Reading the interface between a minibinder and a bacterial enzyme

The starting design was a helical minibinder of 81 residues, resting against the loops and neighbouring strands of its target, a bacterial phosphoribosylaminoimidazole carboxylase ATPase subunit.

Target sequence, possibly a single domain: MADITVKNLFDGIPESLAEEKIDGLLETSAFRVERIVSRGQASPPGYWYDQEEQEWVLLLSGSAGLKFFGQDALTILKPGDSLLIPAHARHRVEWTDPAQDTVWLAFFFSG

Starting binder: GLERAKAAIEVFLMTPPTFESFAAIYRMLERLGERELRELYEFVKEMLRRSSKEYPVDKRFANALLSALEEMIEELERANQ

Predicted complex (target, then binder):
């Protein structure tokens, strides 16, 4: 029988987090899943995410402000919030909570 | 010049990029004109097309760079109206 192991997305977060930590959790031919941990990191000037893939992202803890290109208002995320980011929808992270870990679960897929 | 910018972008995208190294590339691009930025846009697109195990291009940062270039070109176009 194959070993079935329980993993917790809040484990394995370093005490020091100079850059966002991105961990691949699962990859198949159809999609991939990443855990992303932020602690106050934000997109640098000029940086916009612009991906070939669609992305469904869920915020599990912390908080963040996303900015979508062409929109003045920030999209504010709290734990439990999720959204689908279409392919090539340019966005950036304006801020993440500096006081606690922001843990994201992201699904990337085509089609 | 343009060839120096291409070399810098190659190093950036093929040595794992960071937000800090992106910021450095972005500052370099701010000093360039529209013609040079358009050539670099095509250069980065070609890098992505060629990407492989033997020529590993960081796709996240390459796409971010294309978006930055596109925005810069649009700003220069608006400034000339």
């Amino acid at each position: 029988m194959a070993d079935i192991t329980v993993k917790n997305l809040f484990d394995g977060i370093p005490e020091s987090l100079a850059e966002e930590k991105i961990d691949g959790l699962l990859e198949t031919s159809a999609f991939r899943v990443e855990r992303i941990v932020s602690r106050g990191q934000a997109s640098p000037p000029g940086y916009w995410y612009d991906q070939e893939e669609q992305e469904w992202v869920l915020l599990l803890s912390g908080s963040a402000g996303l900015k979508f290109f062409g929109q003045d208002a920030l999209t504010i995320l709290k734990p439990g919030d999720s959204l689908l980011i279409p392919a090539h929808a340019r966005h950036r992270v304006e801020w993440t909570d500096p006081a606690q870990d922001t843990v994201w679960l992201a699904f990337f897929f085509s089609g | 010049g343009l060839e120096r910018a291409k070399a810098a972008i190659e190093v950036f995208l093929m040595t794992p990029p960071t937000f800090e190294s992106f910021a450095a590339i972005y500052r370099m691009l701010e000093r360039l004109g529209e013609r040079e930025l358009r050539e670099l846009y095509e250069f980065v697109k070609e890098m992505l097309r060629r990407s492989s195990k033997e020529y590993p291009v960081d796709k996240r940062f390459a796409n971010a760079l294309l978006s930055a270039l596109e925005e810069m070109i649009e700003e220069l176009e608006r400034a000339n109206q």

All structures were predicted, and effects on binding were judged from those computed interfaces, with nothing measured.

From the binder's second helix, Phe19, Phe22 and Tyr26 lay against the target loop running from Pro44 to Tyr47. From its fourth helix, Phe61 and Ala64 also met target Tyr47, while Arg60, Ser67 and Glu71 made polar contacts. Each mutant was built on the running best, initially this design, and compared with it.

The first mutant carried Glu71→Lys, replacing a binder glutamate that hydrogen-bonded to target Trp48. It underperformed badly in silico, and no reliable binding pose emerged. The new positive charge may have been unwelcome near target Arg90.

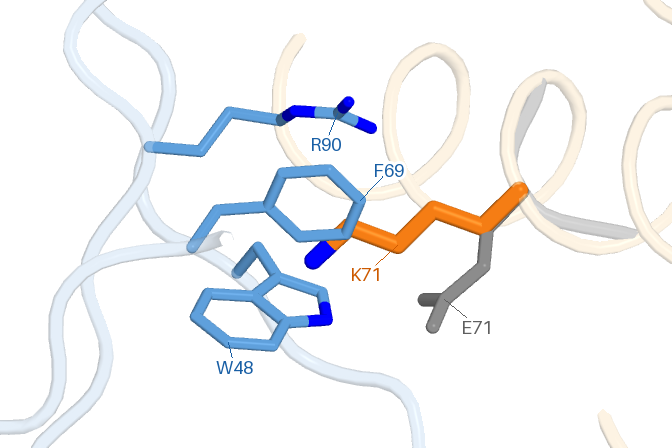
Glu71→Lys overlaid on the earlier pose, with the old side chain gray, the new one orange and target Trp48, Phe69 and Arg90 blue. Here and below, any dashes link polar atoms that lie close in one sampled model; the text follows the consensus of the predictions, so the two can differ.

One helical turn away, Ser67→Asp changed the binder's hydrogen-bond partner for target Asp50. This was predicted to weaken binding greatly. The mutant could not be placed with confidence, but repulsion between two neighbouring carboxylates was a plausible cause.

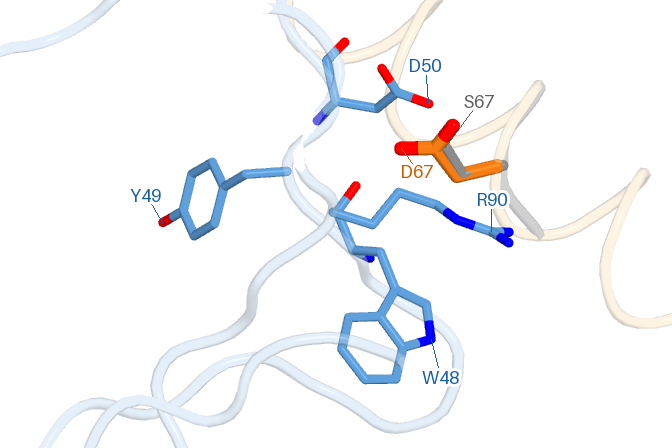
Ser67→Asp overlaid on the earlier pose beside target Trp48, Tyr49, Asp50 and Arg90.

In the binder's second helix, Phe19→Ala replaced a ring that rested on target Pro44 and Tyr47. The mutant was expected to be a far weaker binder, and its position on the target was uncertain. Aromatic rings pack well against proline and tyrosine, and a methyl group probably covered too little of that surface.

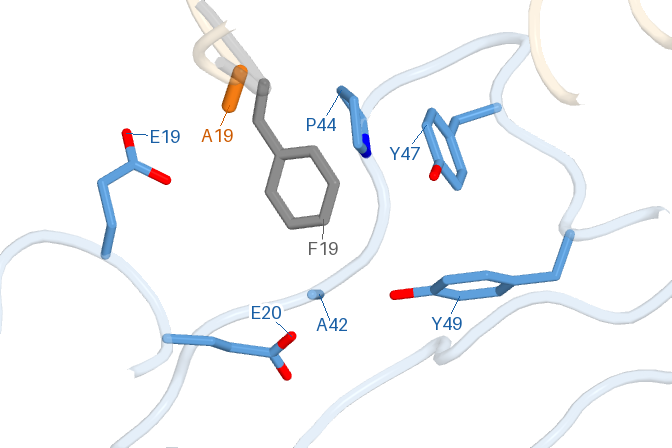
Phe19→Ala overlaid on the earlier pose near target Ala42, Pro44 and Tyr47.

Phe61→Leu exchanged another binder ring in contact with target Tyr47 for a branched side chain. It underperformed by a wide margin in silico and gave no trustworthy complex. Leucine is also hydrophobic, which suggested that shape or aromatic character mattered here.

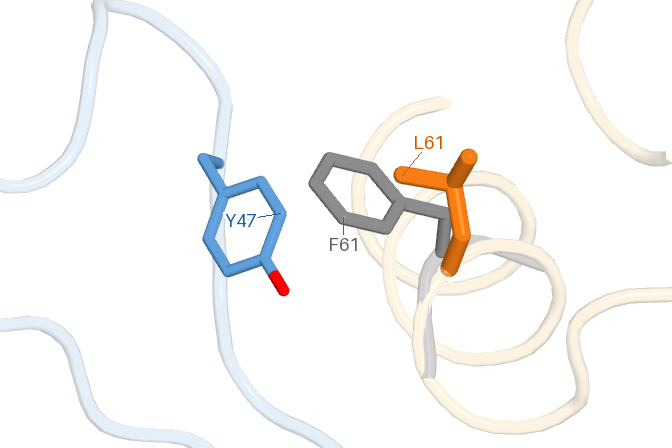
Phe61→Leu overlaid on the earlier pose beside target Tyr47.

Binder Phe22, which lay over target Gly46 and Tyr47, underwent the change Phe22→Met. Much weaker binding was predicted, with no dependable pose. Glycine leaves the backbone accessible to a flat ring, and a flexible methionine may have covered it poorly.

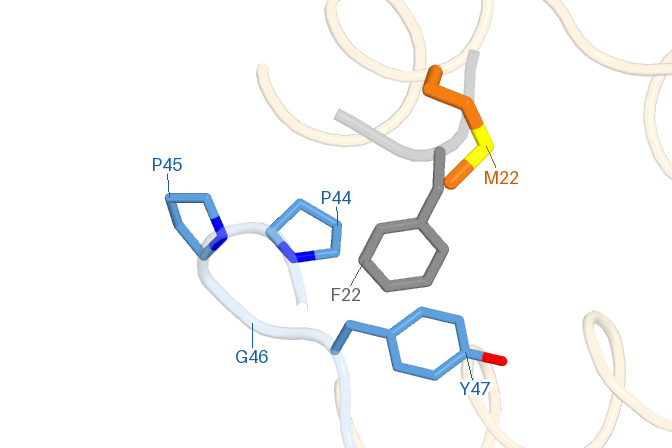
Phe22→Met overlaid on the earlier pose along target Pro44 to Tyr47.

Phe22→Tyr added a hydroxyl to the same ring over target Gly46 and Tyr47. This too was predicted to weaken binding sharply, and the modelled arrangement was unreliable. A ring alone was apparently insufficient, perhaps because the hydroxyl lacked room or a hydrogen-bond partner.

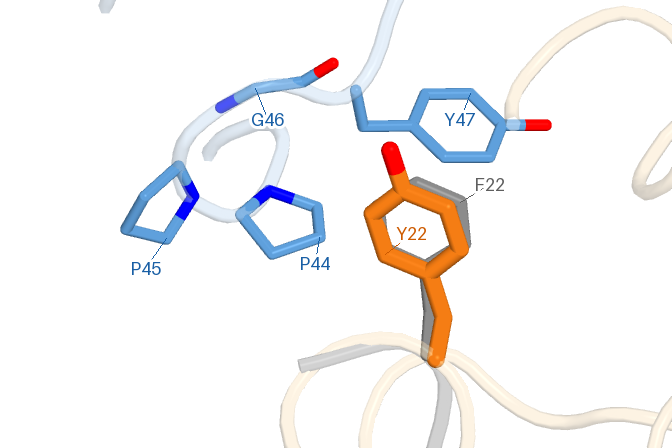
Phe22→Tyr with target Pro44, Pro45, Gly46 and Tyr47.

Phe61→Lys put a long, charged side chain where the binder's ring had met target Tyr47. The expected result was a much weaker binder. No convincing pose was found, possibly because lysine gave up the ring packing and its charge was costly to shield from water.

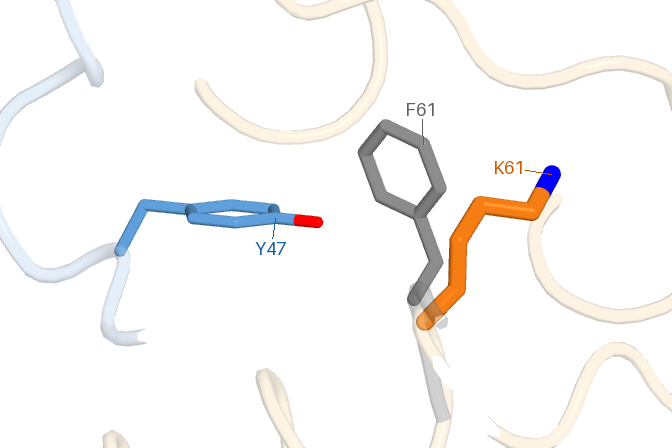
Phe61→Lys beside target Tyr47.

Arg60→Trp replaced a binder arginine that formed a salt bridge with target Glu34 while sitting near the positive charge of target Arg32. The mutant underperformed severely in silico, leaving its contacts uncertain. Losing the salt bridge, or fitting in a bulky ring, probably cost more than any relief from repulsion.

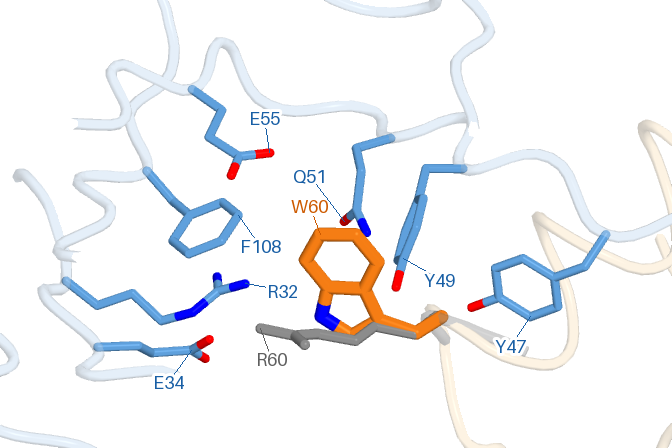
Arg60→Trp overlaid on the earlier pose among target Arg32, Glu34, Tyr49 and Phe108.

With Phe61→Thr, the binder offered target Tyr47 a small polar residue in place of its ring. Binding was predicted to weaken greatly, and the complex could not be modelled confidently. Threonine was probably too short, and like leucine and lysine it lacked a flat face.

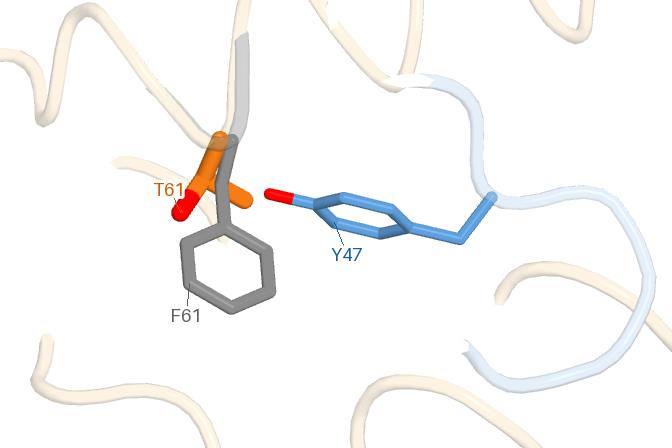
Phe61→Thr overlaid on the earlier pose next to target Tyr47.

Phe61→His swapped the phenyl ring against target Tyr47 for an imidazole. This mutant outperformed the starting design in silico and became the running best. Binder His61 still lay against that tyrosine, supporting the inference that the position needed an aromatic ring. The retained contact did not itself explain the advantage over phenylalanine.

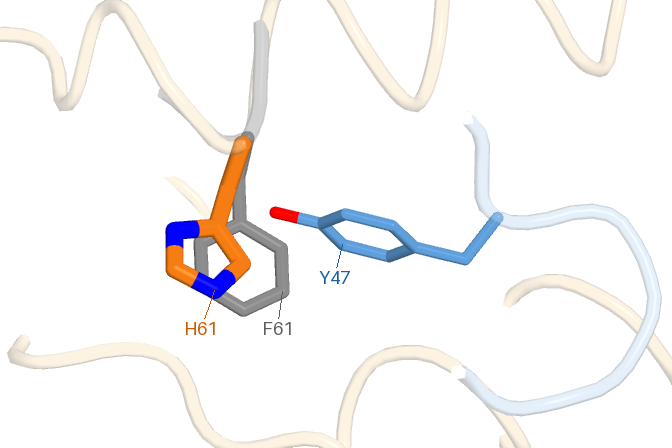
Phe61→His beside target Tyr47.

With His61 carried forward, Arg60→Phe replaced the binder arginine, which now touched target Tyr49 as well as pairing with Glu34 near Arg32. The mutant was expected to be a far weaker binder and had no reliable pose. As with tryptophan, a ring apparently could not make up for the lost charge pair.

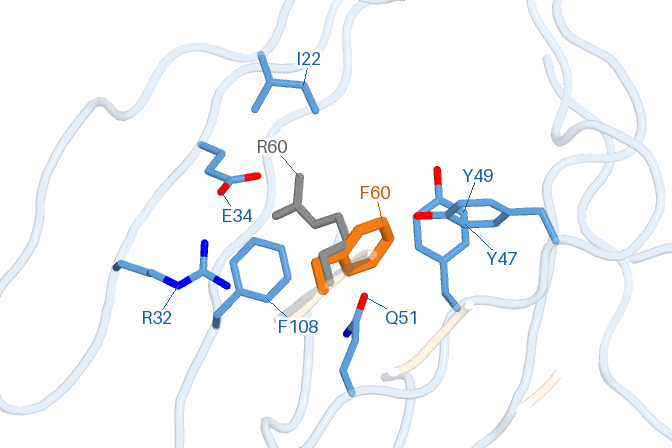
Arg60→Phe overlaid on the earlier pose among target Ile22, Arg32, Glu34 and Tyr49.

Phe19→Tyr altered a binder residue that, in the running best, touched target Glu20, Ala42, Ser43, Pro44 and Tyr47 and made a backbone hydrogen bond to target Glu19. The mutant underperformed in silico. Tyrosine kept most of those contacts and formed hydrogen bonds to target Glu20 and Tyr49, so the contacts did not readily explain the setback. Perhaps the new bonds failed to repay the cost of removing water from the hydroxyl.

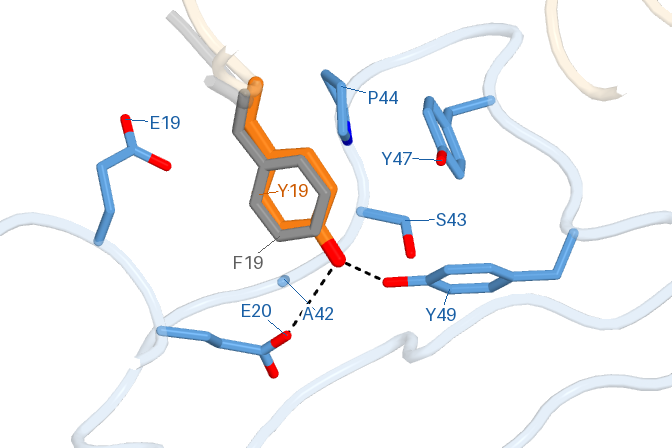
Phe19→Tyr with target Glu19, Glu20, Pro44, Tyr47 and Tyr49.

Phe19→Pro changed the same binder residue, with its backbone bond to target Glu19 and its ring against Pro44 and Tyr47. A large weakening of binding was predicted, and the placement became doubtful. Proline has neither an aromatic ring nor a backbone amide hydrogen, and either absence could have mattered.

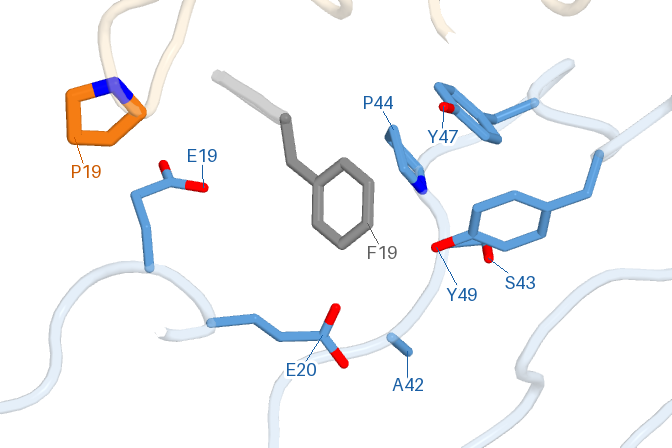
Phe19→Pro overlaid on the earlier pose near target Glu19, Pro44 and Tyr47.

Next door, Thr18→Tyr replaced a binder threonine that leaned on target Glu19. The change was predicted to strengthen binding and joined His61 in the running best. Tyr18 made a backbone hydrogen bond to target Glu19, and binder His61 gained a hydrogen bond to target Tyr47. The benefit may have come from a subtle reseating of the binder, since the new ring showed no packing of its own on the target.

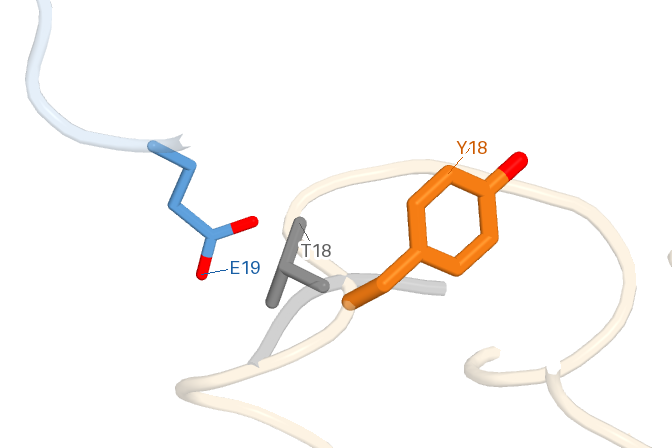
Thr18→Tyr beside target Glu19.

Arg4→Glu reversed a charge in the binder's first helix, at a residue with no consistent target contact. The mutant performed about as well as the running best in silico and was not kept. Glutamate made no lasting contact either, which probably explained the indifference.

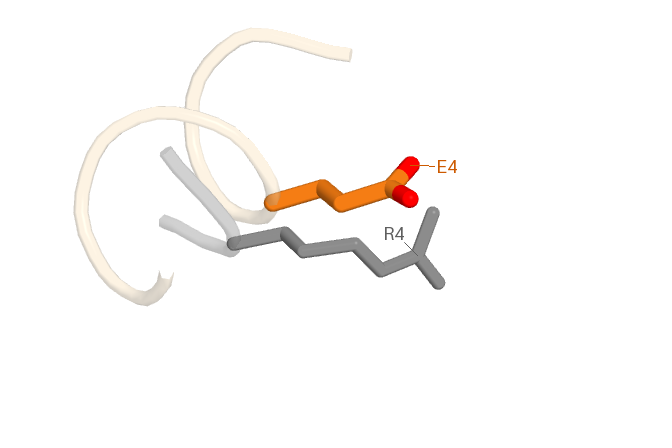
Arg4→Glu, with no target residue near enough to be drawn.

Glu71→Met replaced a binder glutamate that by now touched target Phe69 and formed a salt bridge with target Arg90. The mutant was expected to be a stronger binder and became the running best. Met71 nestled against target Trp48, Phe69 and Arg90, while binder Glu70 took up a salt bridge with Arg90 and binder Ser67 regained its hydrogen bond to target Asp50. An uncharged, flexible chain likely suited this aromatic patch better than glutamate or lysine, although lysine was tested only in the starting design.

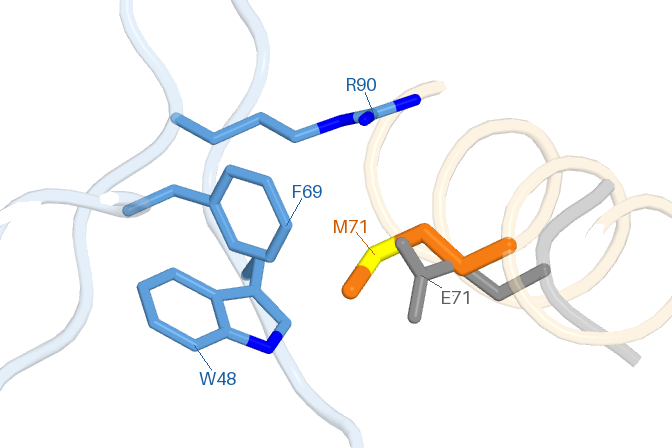
Glu71→Met with target Trp48, Phe69 and Arg90.

Arg60→Gly removed a binder side chain that lay along target Ile22 and Tyr49 and paired with Glu34 near Arg32. In silico, the mutant underperformed heavily. Glycine only grazed target Tyr47. Binder Glu70 no longer sat close to the like charge of target Asp50, but the lost salt bridge and packing probably outweighed that, and glycine may also have loosened the helix.

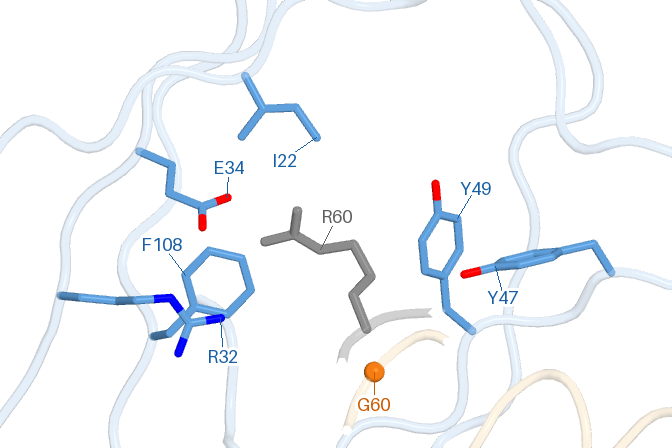
Arg60→Gly with target Ile22, Arg32, Glu34, Tyr47 and Tyr49.

The best design overall combined Phe61→His, Thr18→Tyr and Glu71→Met. It far outperformed the starting design in silico, and its interface was predicted with confidence.

Final binder: GLERAKAAIEVFLMTPPYFESFAAIYRMLERLGERELRELYEFVKEMLRRSSKEYPVDKRHANALLSALEMMIEELERANQ

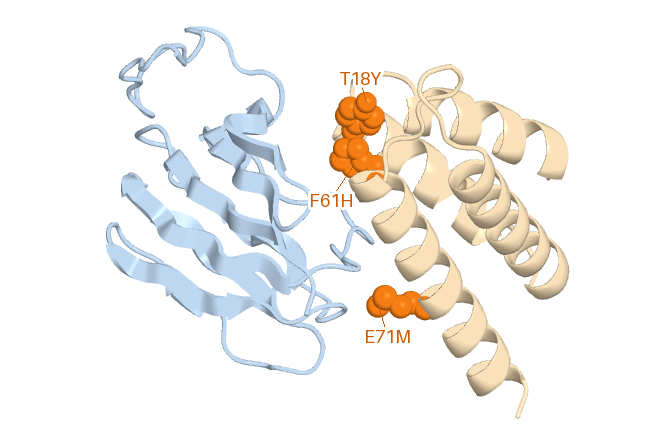
The whole final complex, with the target pale blue, the binder pale orange and the side chains that differ from the start as orange spheres.

Against this target, the predictions favored aromatic rings gathered around the loop from Pro44 to Tyr47. Binder positions 19 and 22 did best with phenylalanine, and even tyrosine fell short. Position 61 favored a flat ring, especially a histidine able to hydrogen-bond to target Tyr47. Binder Tyr26 and Ala64 also covered this loop but were never varied.

Around that core, the predictions favored a binder with Arg60 reaching target Glu34, a neutral Ser67 beside target Asp50, Tyr18 beside target Glu19, and a hydrophobic Met71 against target Trp48 and Phe69, leaving binder Glu70 to pair with target Arg90. The changes to avoid were removing the rings at 19, 22 or 61, adding a hydroxyl at 19 or 22, giving up the arginine at 60, and bringing like charges together with an acid at 67 or a base at 71.